How can a small helical protein hold a surface that mixes oily side chains, charges and exposed backbone? The hydrophobic groups need covering, while any polar group that loses its water needs a new partner. That is the problem at this site on nucleoside 2-deoxyribosyltransferase from a Candidatus Anoxychlamydiales bacterium, approached here with a 67-residue minibinder. Every structure and every change in binding below is computed, not measured.

Target sequence: MKYYIATSIKRAKEHNLIRDTLNKLGHMITYDWTIHGSIKKTSLKRLKEVGENMVDAIKHADFIVVLLPGGKGTHTELGASLAYNKPVFVHTLDLNLMQLGDQTCAFYYHRLIKHVDCSLEKGAEFINQQLETLFLLSKF

Starting binder: SSAAERRRIRIAKTKIMGILWRLFQAGDPSLEEPLRALKERFKEASAAGDLDELEKILPEAKELAAQ

Predicted structure:
Amino acid sequence: MKYYIATSIKRAKEHNLIRDTLNKLGHMITYDWTIHGSIKKTSLKRLKEVGENMVDAIKHADFIVVLLPGGKGTHTELGASLAYNKPVFVHTLDLNLMQLGDQTCAFYYHRLIKHVDCSLEKGAEFINQQLETLFLLSKF
Amino acid sequence: SSAAERRRIRIAKTKIMGILWRLFQAGDPSLEEPLRALKERFKEASAAGDLDELEKILPEAKELAAQ
Repeated sequence: MKYYIATSIKRAKEHNLIRDTLNKLGHMITYDWTIHGSIKKTSLKRLKEVGENMVDAIKHADFIVVLLPGGKGTHTELGASLAYNKPVFVHTLDLNLMQLGDQTCAFYYHRLIKHVDCSLEKGAEFINQQLETLFLLSKF
Repeated sequence: SSAAERRRIRIAKTKIMGILWRLFQAGDPSLEEPLRALKERFKEASAAGDLDELEKILPEAKELAAQ
């Protein structure tokens, strides 16, 4: 299946771990922004191209992976994923993000959100099992 | 069976799900019956760990997507 990973640039190692393990299971990433890194100081033309590519990559994905905590870009990608009606798998080591308080966000509790309640190293297999469940429960 | 066979089963299942998932999301009424039939075969083969049946379903799913 096709997927996109939304996270902060500071989490490139976590991005690459889940990417490599998902690819090993036969999935394919739609756009890998870790290849080019930060583009904020390159050009306005480059910023436009990358922003369009990321939104298109979410549109063409079958599922989304979100690694929290994230910044503005991560939450923009989360919002786009929900708007495109994508299954979204969320992983975080910061439990304060997933409980009442100043750190949480209403979008983390959307009906399309599935929490990856395991280590990131086991995350790809967890996601794959959840995708099979969603597929088998579909109405057709 | 071997670790290699279990990996081949997982990869075949992932590929089949990807094709059928996208066809389902397209919502074409003419594909409803064939999609349901392939999904039921997928469900049975997956529960049985039947690699031979999964490898038969994959080209049939690709053929359906090519219509």

The site takes in the target's first residue M1, the stretch from K24 to H27, D62 and P87, and the last helix and tail, from E125 to F140. The binder meets it with helices 1 and 2. Each variant is compared with the baseline, the best design so far.

In binder helix 1, M17 packs against the target's E132 and F135, and F24 against its S138 and F140. Could M17R with F24Y cost the binder some of its grip?

Result: Yes, the predicted grip loosens greatly. The binder has no reliable placement, so there are no new contacts to read. Both substitutions add polarity to hydrophobic contacts, but their effects cannot be separated here.

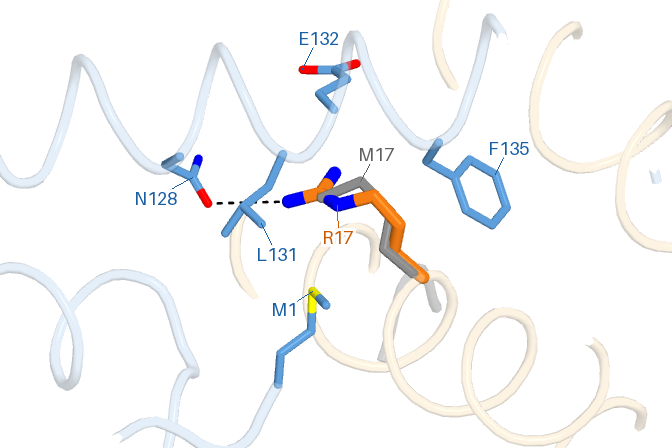
M17R near the target's M1, E132 and F135, with the old side chain gray, the new one orange and target residues blue. Each close-up shows one of several predicted models, with close polar atoms joined by dashes; only those that persist from model to model count as bonds in the text.

K39, in binder helix 2, hydrogen-bonds to the backbone of the target's F135, L136, S138 and F140, while F24 rests on that same tail. If we swap in F24A and K39R, does the binder hold on any differently?

Result: Yes, it is predicted to lose hold. R39 keeps backbone bonds only to L136 and S138, A24 touches only F140, and the binder's W21 loses the target's L134. Lysine's compact charged tip may suit this cluster of backbone oxygens better, though the smaller residue 24 could also be responsible.

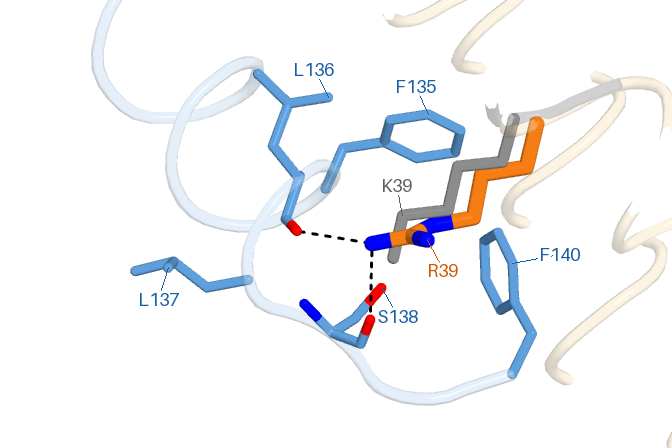
K39R beside the target's F135, L136, S138 and F140.

How does binding shift, if at all, with M17R alone, which replaces the methionine lying on the target's E132 and F135?

Result: Predicted binding shifts sharply downward, again with no dependable pose. This substitution is damaging without F24Y, probably because a charged group is a poor cover for the ring of F135.

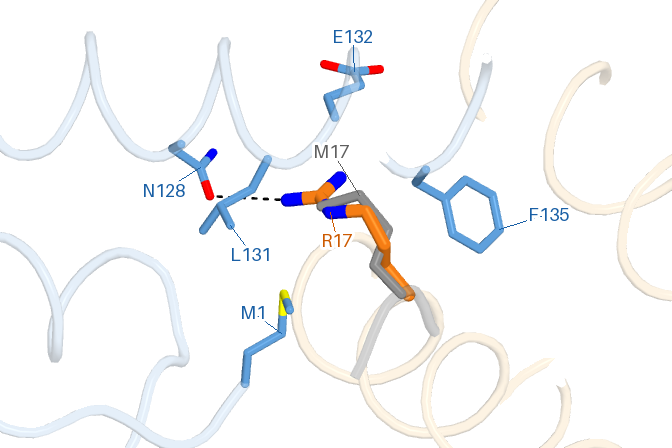
M17R among the target's M1, L131, E132 and F135.

L35, in binder helix 2, packs against the target's terminal F140. Would L35A count as an affinity-maturing change?

Result: Yes, predicted affinity improves, and L35A joins the baseline. A35 makes no steady target contact, and the binder's F24 loses the target's S138. These losses do not explain the gain, although a smaller side chain might let the tail settle more comfortably.

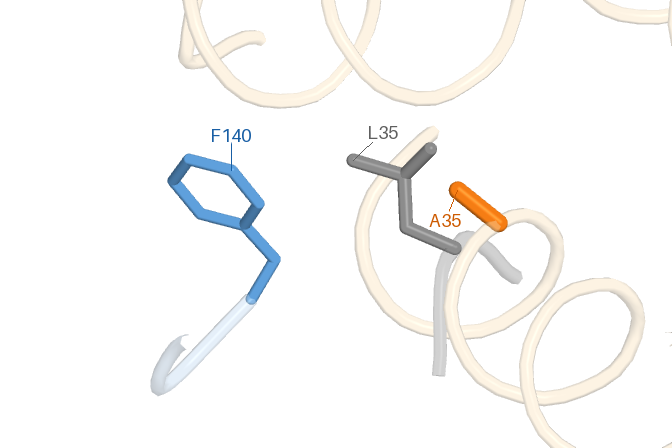
L35A next to the target's F140.

On this new baseline, the binder's M17 still lies on the target's E132 and F135. What is the expected effect of M17R now?

Result: It is expected to diminish binding greatly. R17 keeps both contacts and hydrogen-bonds to the target's N128, while the binder's F42 loses the target's L136. The new bond apparently cannot repay the cost of stripping water from arginine.

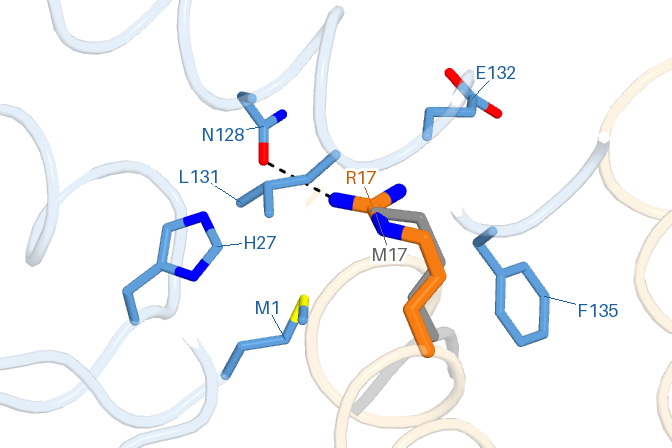
M17R with the target's N128, E132 and F135.

R36, in binder helix 2, packs on the target's F140 and hydrogen-bonds to its backbone. Could R36K cost the binder some grip?

Result: No, the predicted grip stays about as before, and the baseline keeps R36. K36 retains the packing without the hydrogen bond, which suggests that this bond contributes little.

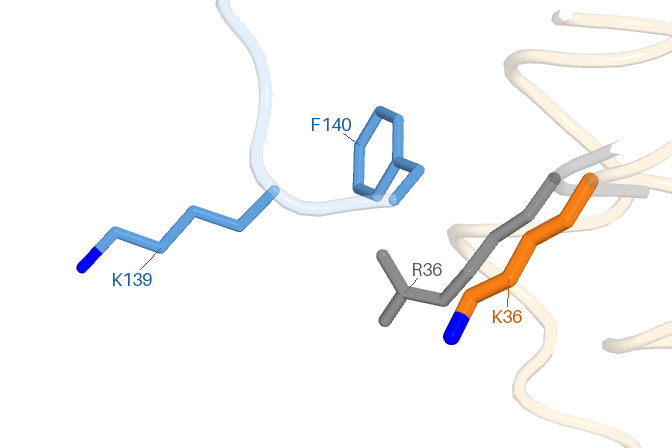
R36K beside the target's K139 and F140.

In binder helix 1, K13 forms a salt bridge with the target's E132, and L20 packs on its F135. Does a variant with K13R and L20M hold on any differently?

Result: Yes, its predicted hold is weaker. Both contacts survive, and the binder's E32 gains one with the target's F140, so the contacts offer no explanation. Neither substitution can be singled out.

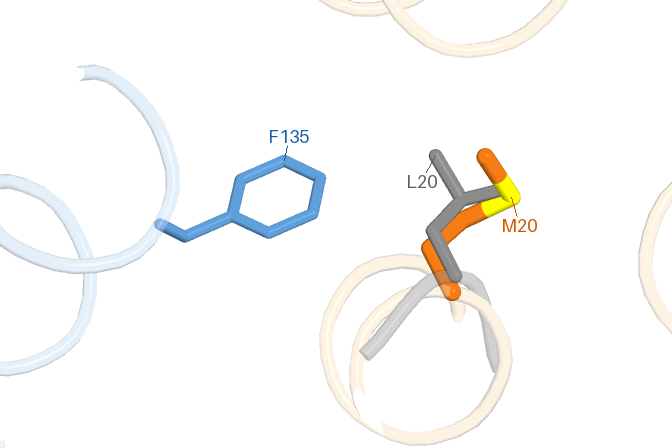
L20M against the target's F135.

The binder's M17 covers the target's E132 and F135, and its R36 bonds to and packs on F140. How does binding shift with M17Q and R36Y?

Result: It shifts far downward in the prediction. Q17 touches the target's M1 and F135, Y36 only grazes F140, and the binder's W21 loses the target's P87. Even an uncharged polar group may be unwelcome at position 17, but Y36 could share the blame.

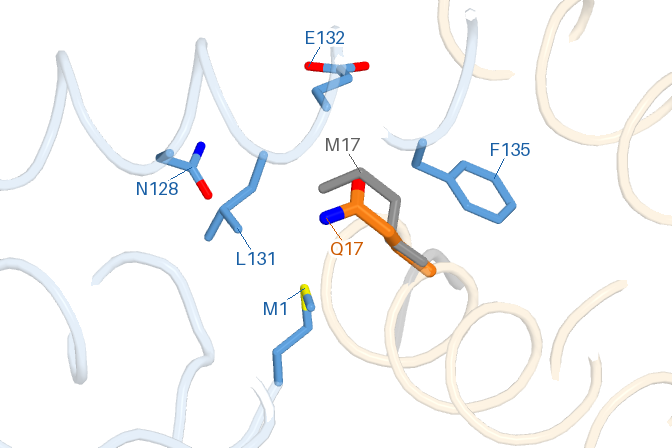
M17Q near the target's M1, E132 and F135.

The binder's F24 now packs on the target's F135 and F140, and M17 on E132 and F135. Would M17R with F24N mature affinity?

Result: No, predicted affinity erodes, though less than with M17R alone. R17 keeps methionine's partners, while N24 leaves F135, stays on F140 and bonds to its backbone. The binder's K13 loses its salt bridge, W21 loses the target's P87, and K39 loses its packing on L136. The new backbone bond may offset part of arginine's cost.

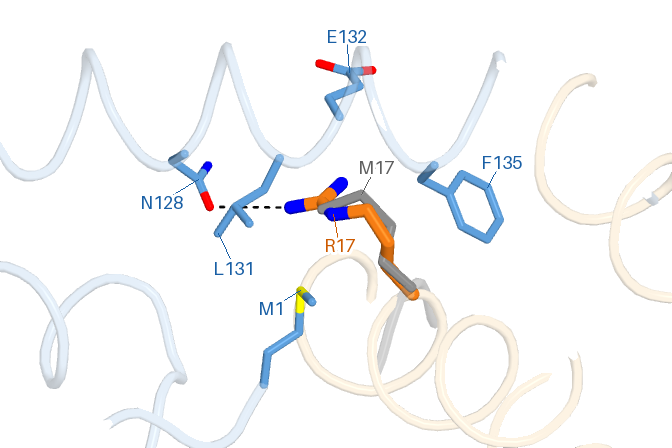
M17R facing the target's L131, E132 and F135.

R22, in binder helix 1, forms a salt bridge with the target's D62. What is the expected effect of R22Y?

Result: It is expected to diminish binding. Y22 finds no lasting partner, and the neighbouring W21 loses the target's P87. Neutral tyrosine cannot replace the charge pair, which probably helps secure this edge of the interface.

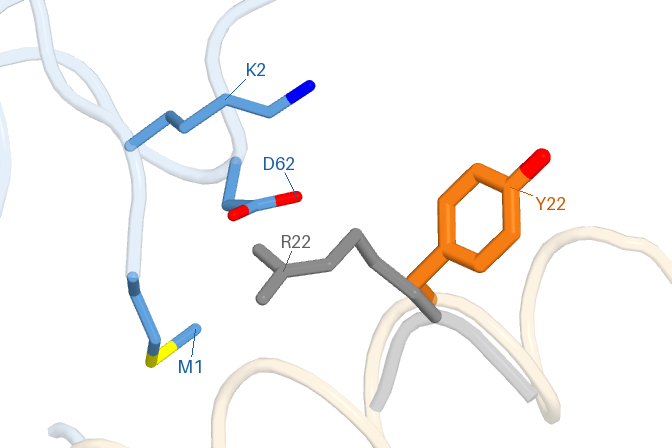
R22Y near the target's M1, K2 and D62.

I11, in binder helix 1, only brushes the target's K24 and L25. Could I11A, together with R22Y at the salt bridge to D62, cost the binder some grip?

Result: Yes, the predicted grip loosens greatly. Neither new residue keeps a steady target contact. The loss exceeds that of R22Y alone, so I11 may matter more than its light contact suggests, at least once the salt bridge is gone.

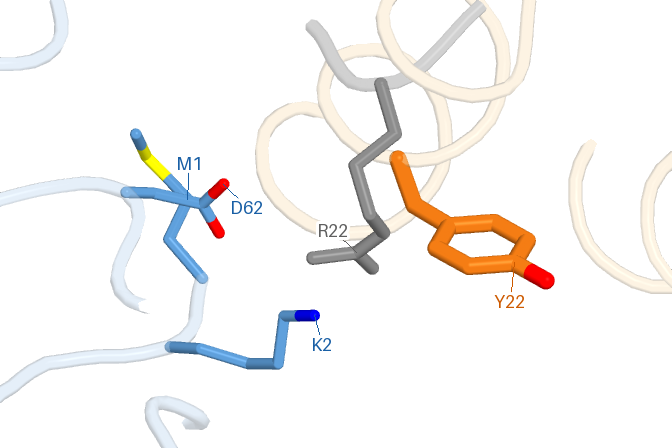
R22Y beside the target's K2 and D62.

E33, in binder helix 2, has no steady contact with the target. If we swap in E33P, does the binder hold on any differently?

Result: Not really; the predicted hold is about the same, and E33 stays. P33 is also clear of the target, while the distant binder residue R7 gains a bond to the backbone of the target's K24. Proline often disrupts helices, but is probably tolerated here because it sits near the start of one.

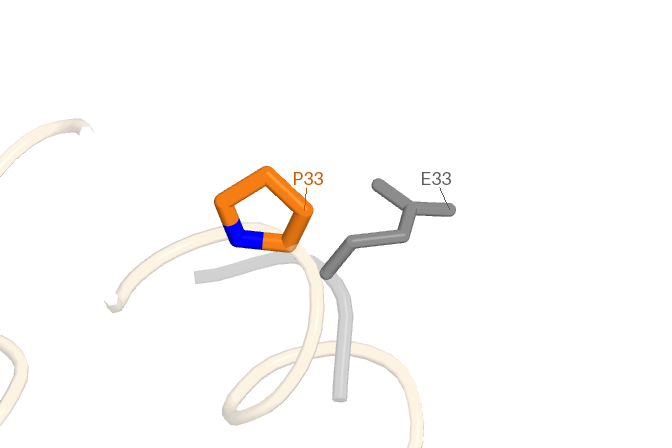
E33P, with no target residue close enough to be drawn.

In binder helix 1, R10 packs on the target's L25 and forms a salt bridge with E125. T14 bonds to the backbone of L25 and packs on L25, G26 and H27. How does binding shift with R10K and T14A?

Result: Predicted binding shifts strongly upward, and both substitutions enter the baseline. K10 keeps arginine's contacts. A14 gives up L25 but stays on G26 and H27, and its backbone hydrogen-bonds to that of the target's M1. The binder's I11 now packs on G26. A smaller residue 14 may let the helix sit closer, but neither substitution is tested alone.

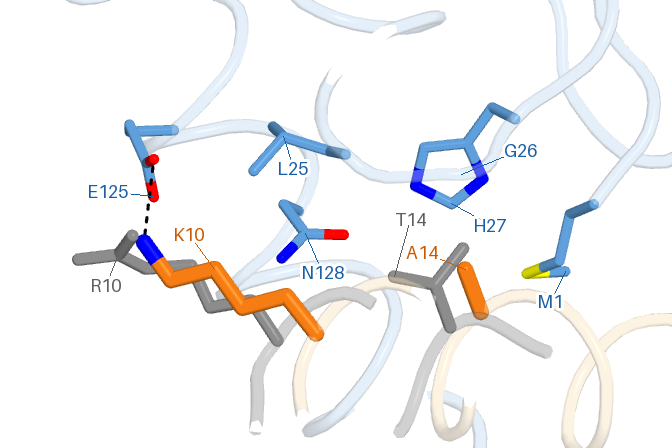
T14A and R10K with the target's M1, L25, G26, H27 and E125.

F42, in binder helix 2, packs on the target's F135 and L136, and F24 on its F135 and F140. Would F24N with F42Y be an affinity-maturing change?

Result: No, predicted affinity stays about flat, and the baseline stands. Y42 keeps its packing and adds a hydrogen bond to the target's E132. N24 touches only F140, which the binder's L20 and A35 now also reach, perhaps making up for the missing ring.

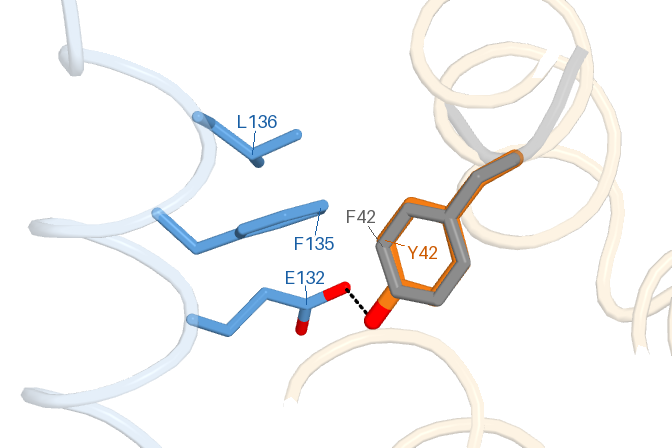
F42Y beside the target's E132, F135 and L136.

In the current baseline, the binder's M17 packs on the target's M1 as well as E132 and F135. What is the expected effect of M17R in this setting?

Result: It is expected to diminish binding greatly. R17 keeps all three contacts and adds a hydrogen bond to the target's N128 and a salt bridge to E132. More contacts need not mean better binding: burying a charge between M1 and F135 probably costs more than these bonds return.

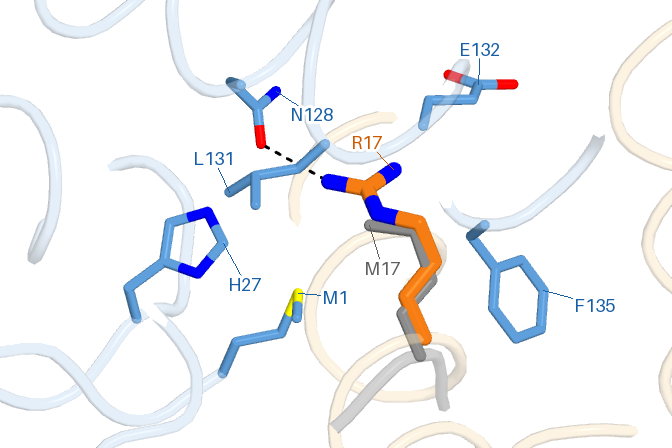
M17R among the target's M1, N128, E132 and F135.

Could F42Y alone, adding a hydroxyl to the binder ring that rests on the target's F135 and L136, cost any grip?

Result: No, the predicted grip is essentially unchanged, and F42 stays. Y42 keeps the packing, and both it and the binder's S46 hydrogen-bond to the target's E132. These bonds may merely replace ones made with water. The similar outcome with F24N present suggests that F24N is roughly neutral alongside Y42.

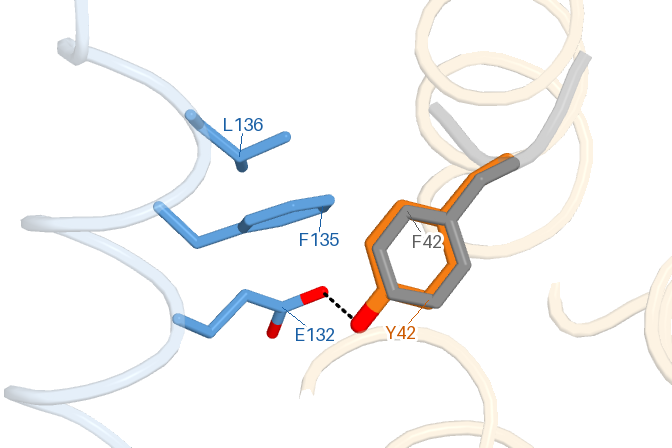
F42Y with the target's E132, F135 and L136.

The best design overall carries R10K, T14A and L35A. It has a confidently modelled interface and is predicted to bind far better than the starting binder.

Final binder: SSAAERRRIKIAKAKIMGILWRLFQAGDPSLEEPARALKERFKEASAAGDLDELEKILPEAKELAAQ

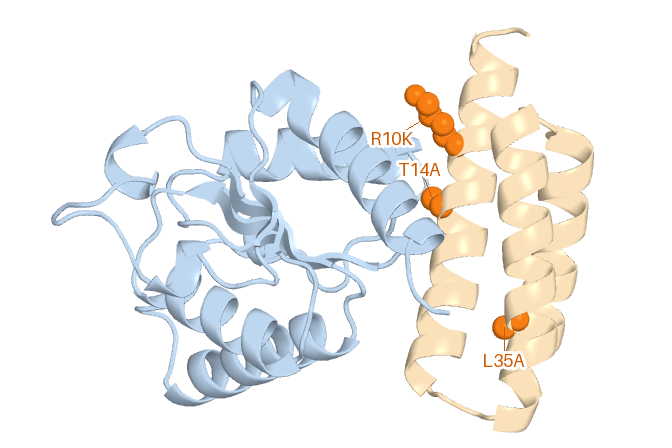
The whole final complex, with the target pale blue, the binder pale orange and the side chains that differ from the start as orange spheres.

What, then, does this target want? The predictions favor a hydrophobic cover over its F135, supplied by the binder's M17, L20, W21, F24 and F42. Methionine at 17 has the strongest support, since every variant with arginine or glutamine there fares worse. W21, never substituted, also reaches the target's M1, D62 and L134. Position 42 accepts phenylalanine or tyrosine, and 24 can take asparagine alongside Y42.

Around this core, the predictions favor positive binder side chains: K10 for the target's E125, K13 for E132, R22 for D62 and K39 for the backbone of the tail. Of these, only R22 is tested alone. Position 36 takes arginine or lysine. Small residues are favored near the tail at 35 and, with K10 present, against the target's G26 and H27 at 14.

The choices to avoid are polar or charged side chains at 17, tyrosine at 22, especially with I11 trimmed, and the pairs F24A with K39R and K13R with L20M. An added hydrogen bond is not in itself enough to improve predicted binding at this site.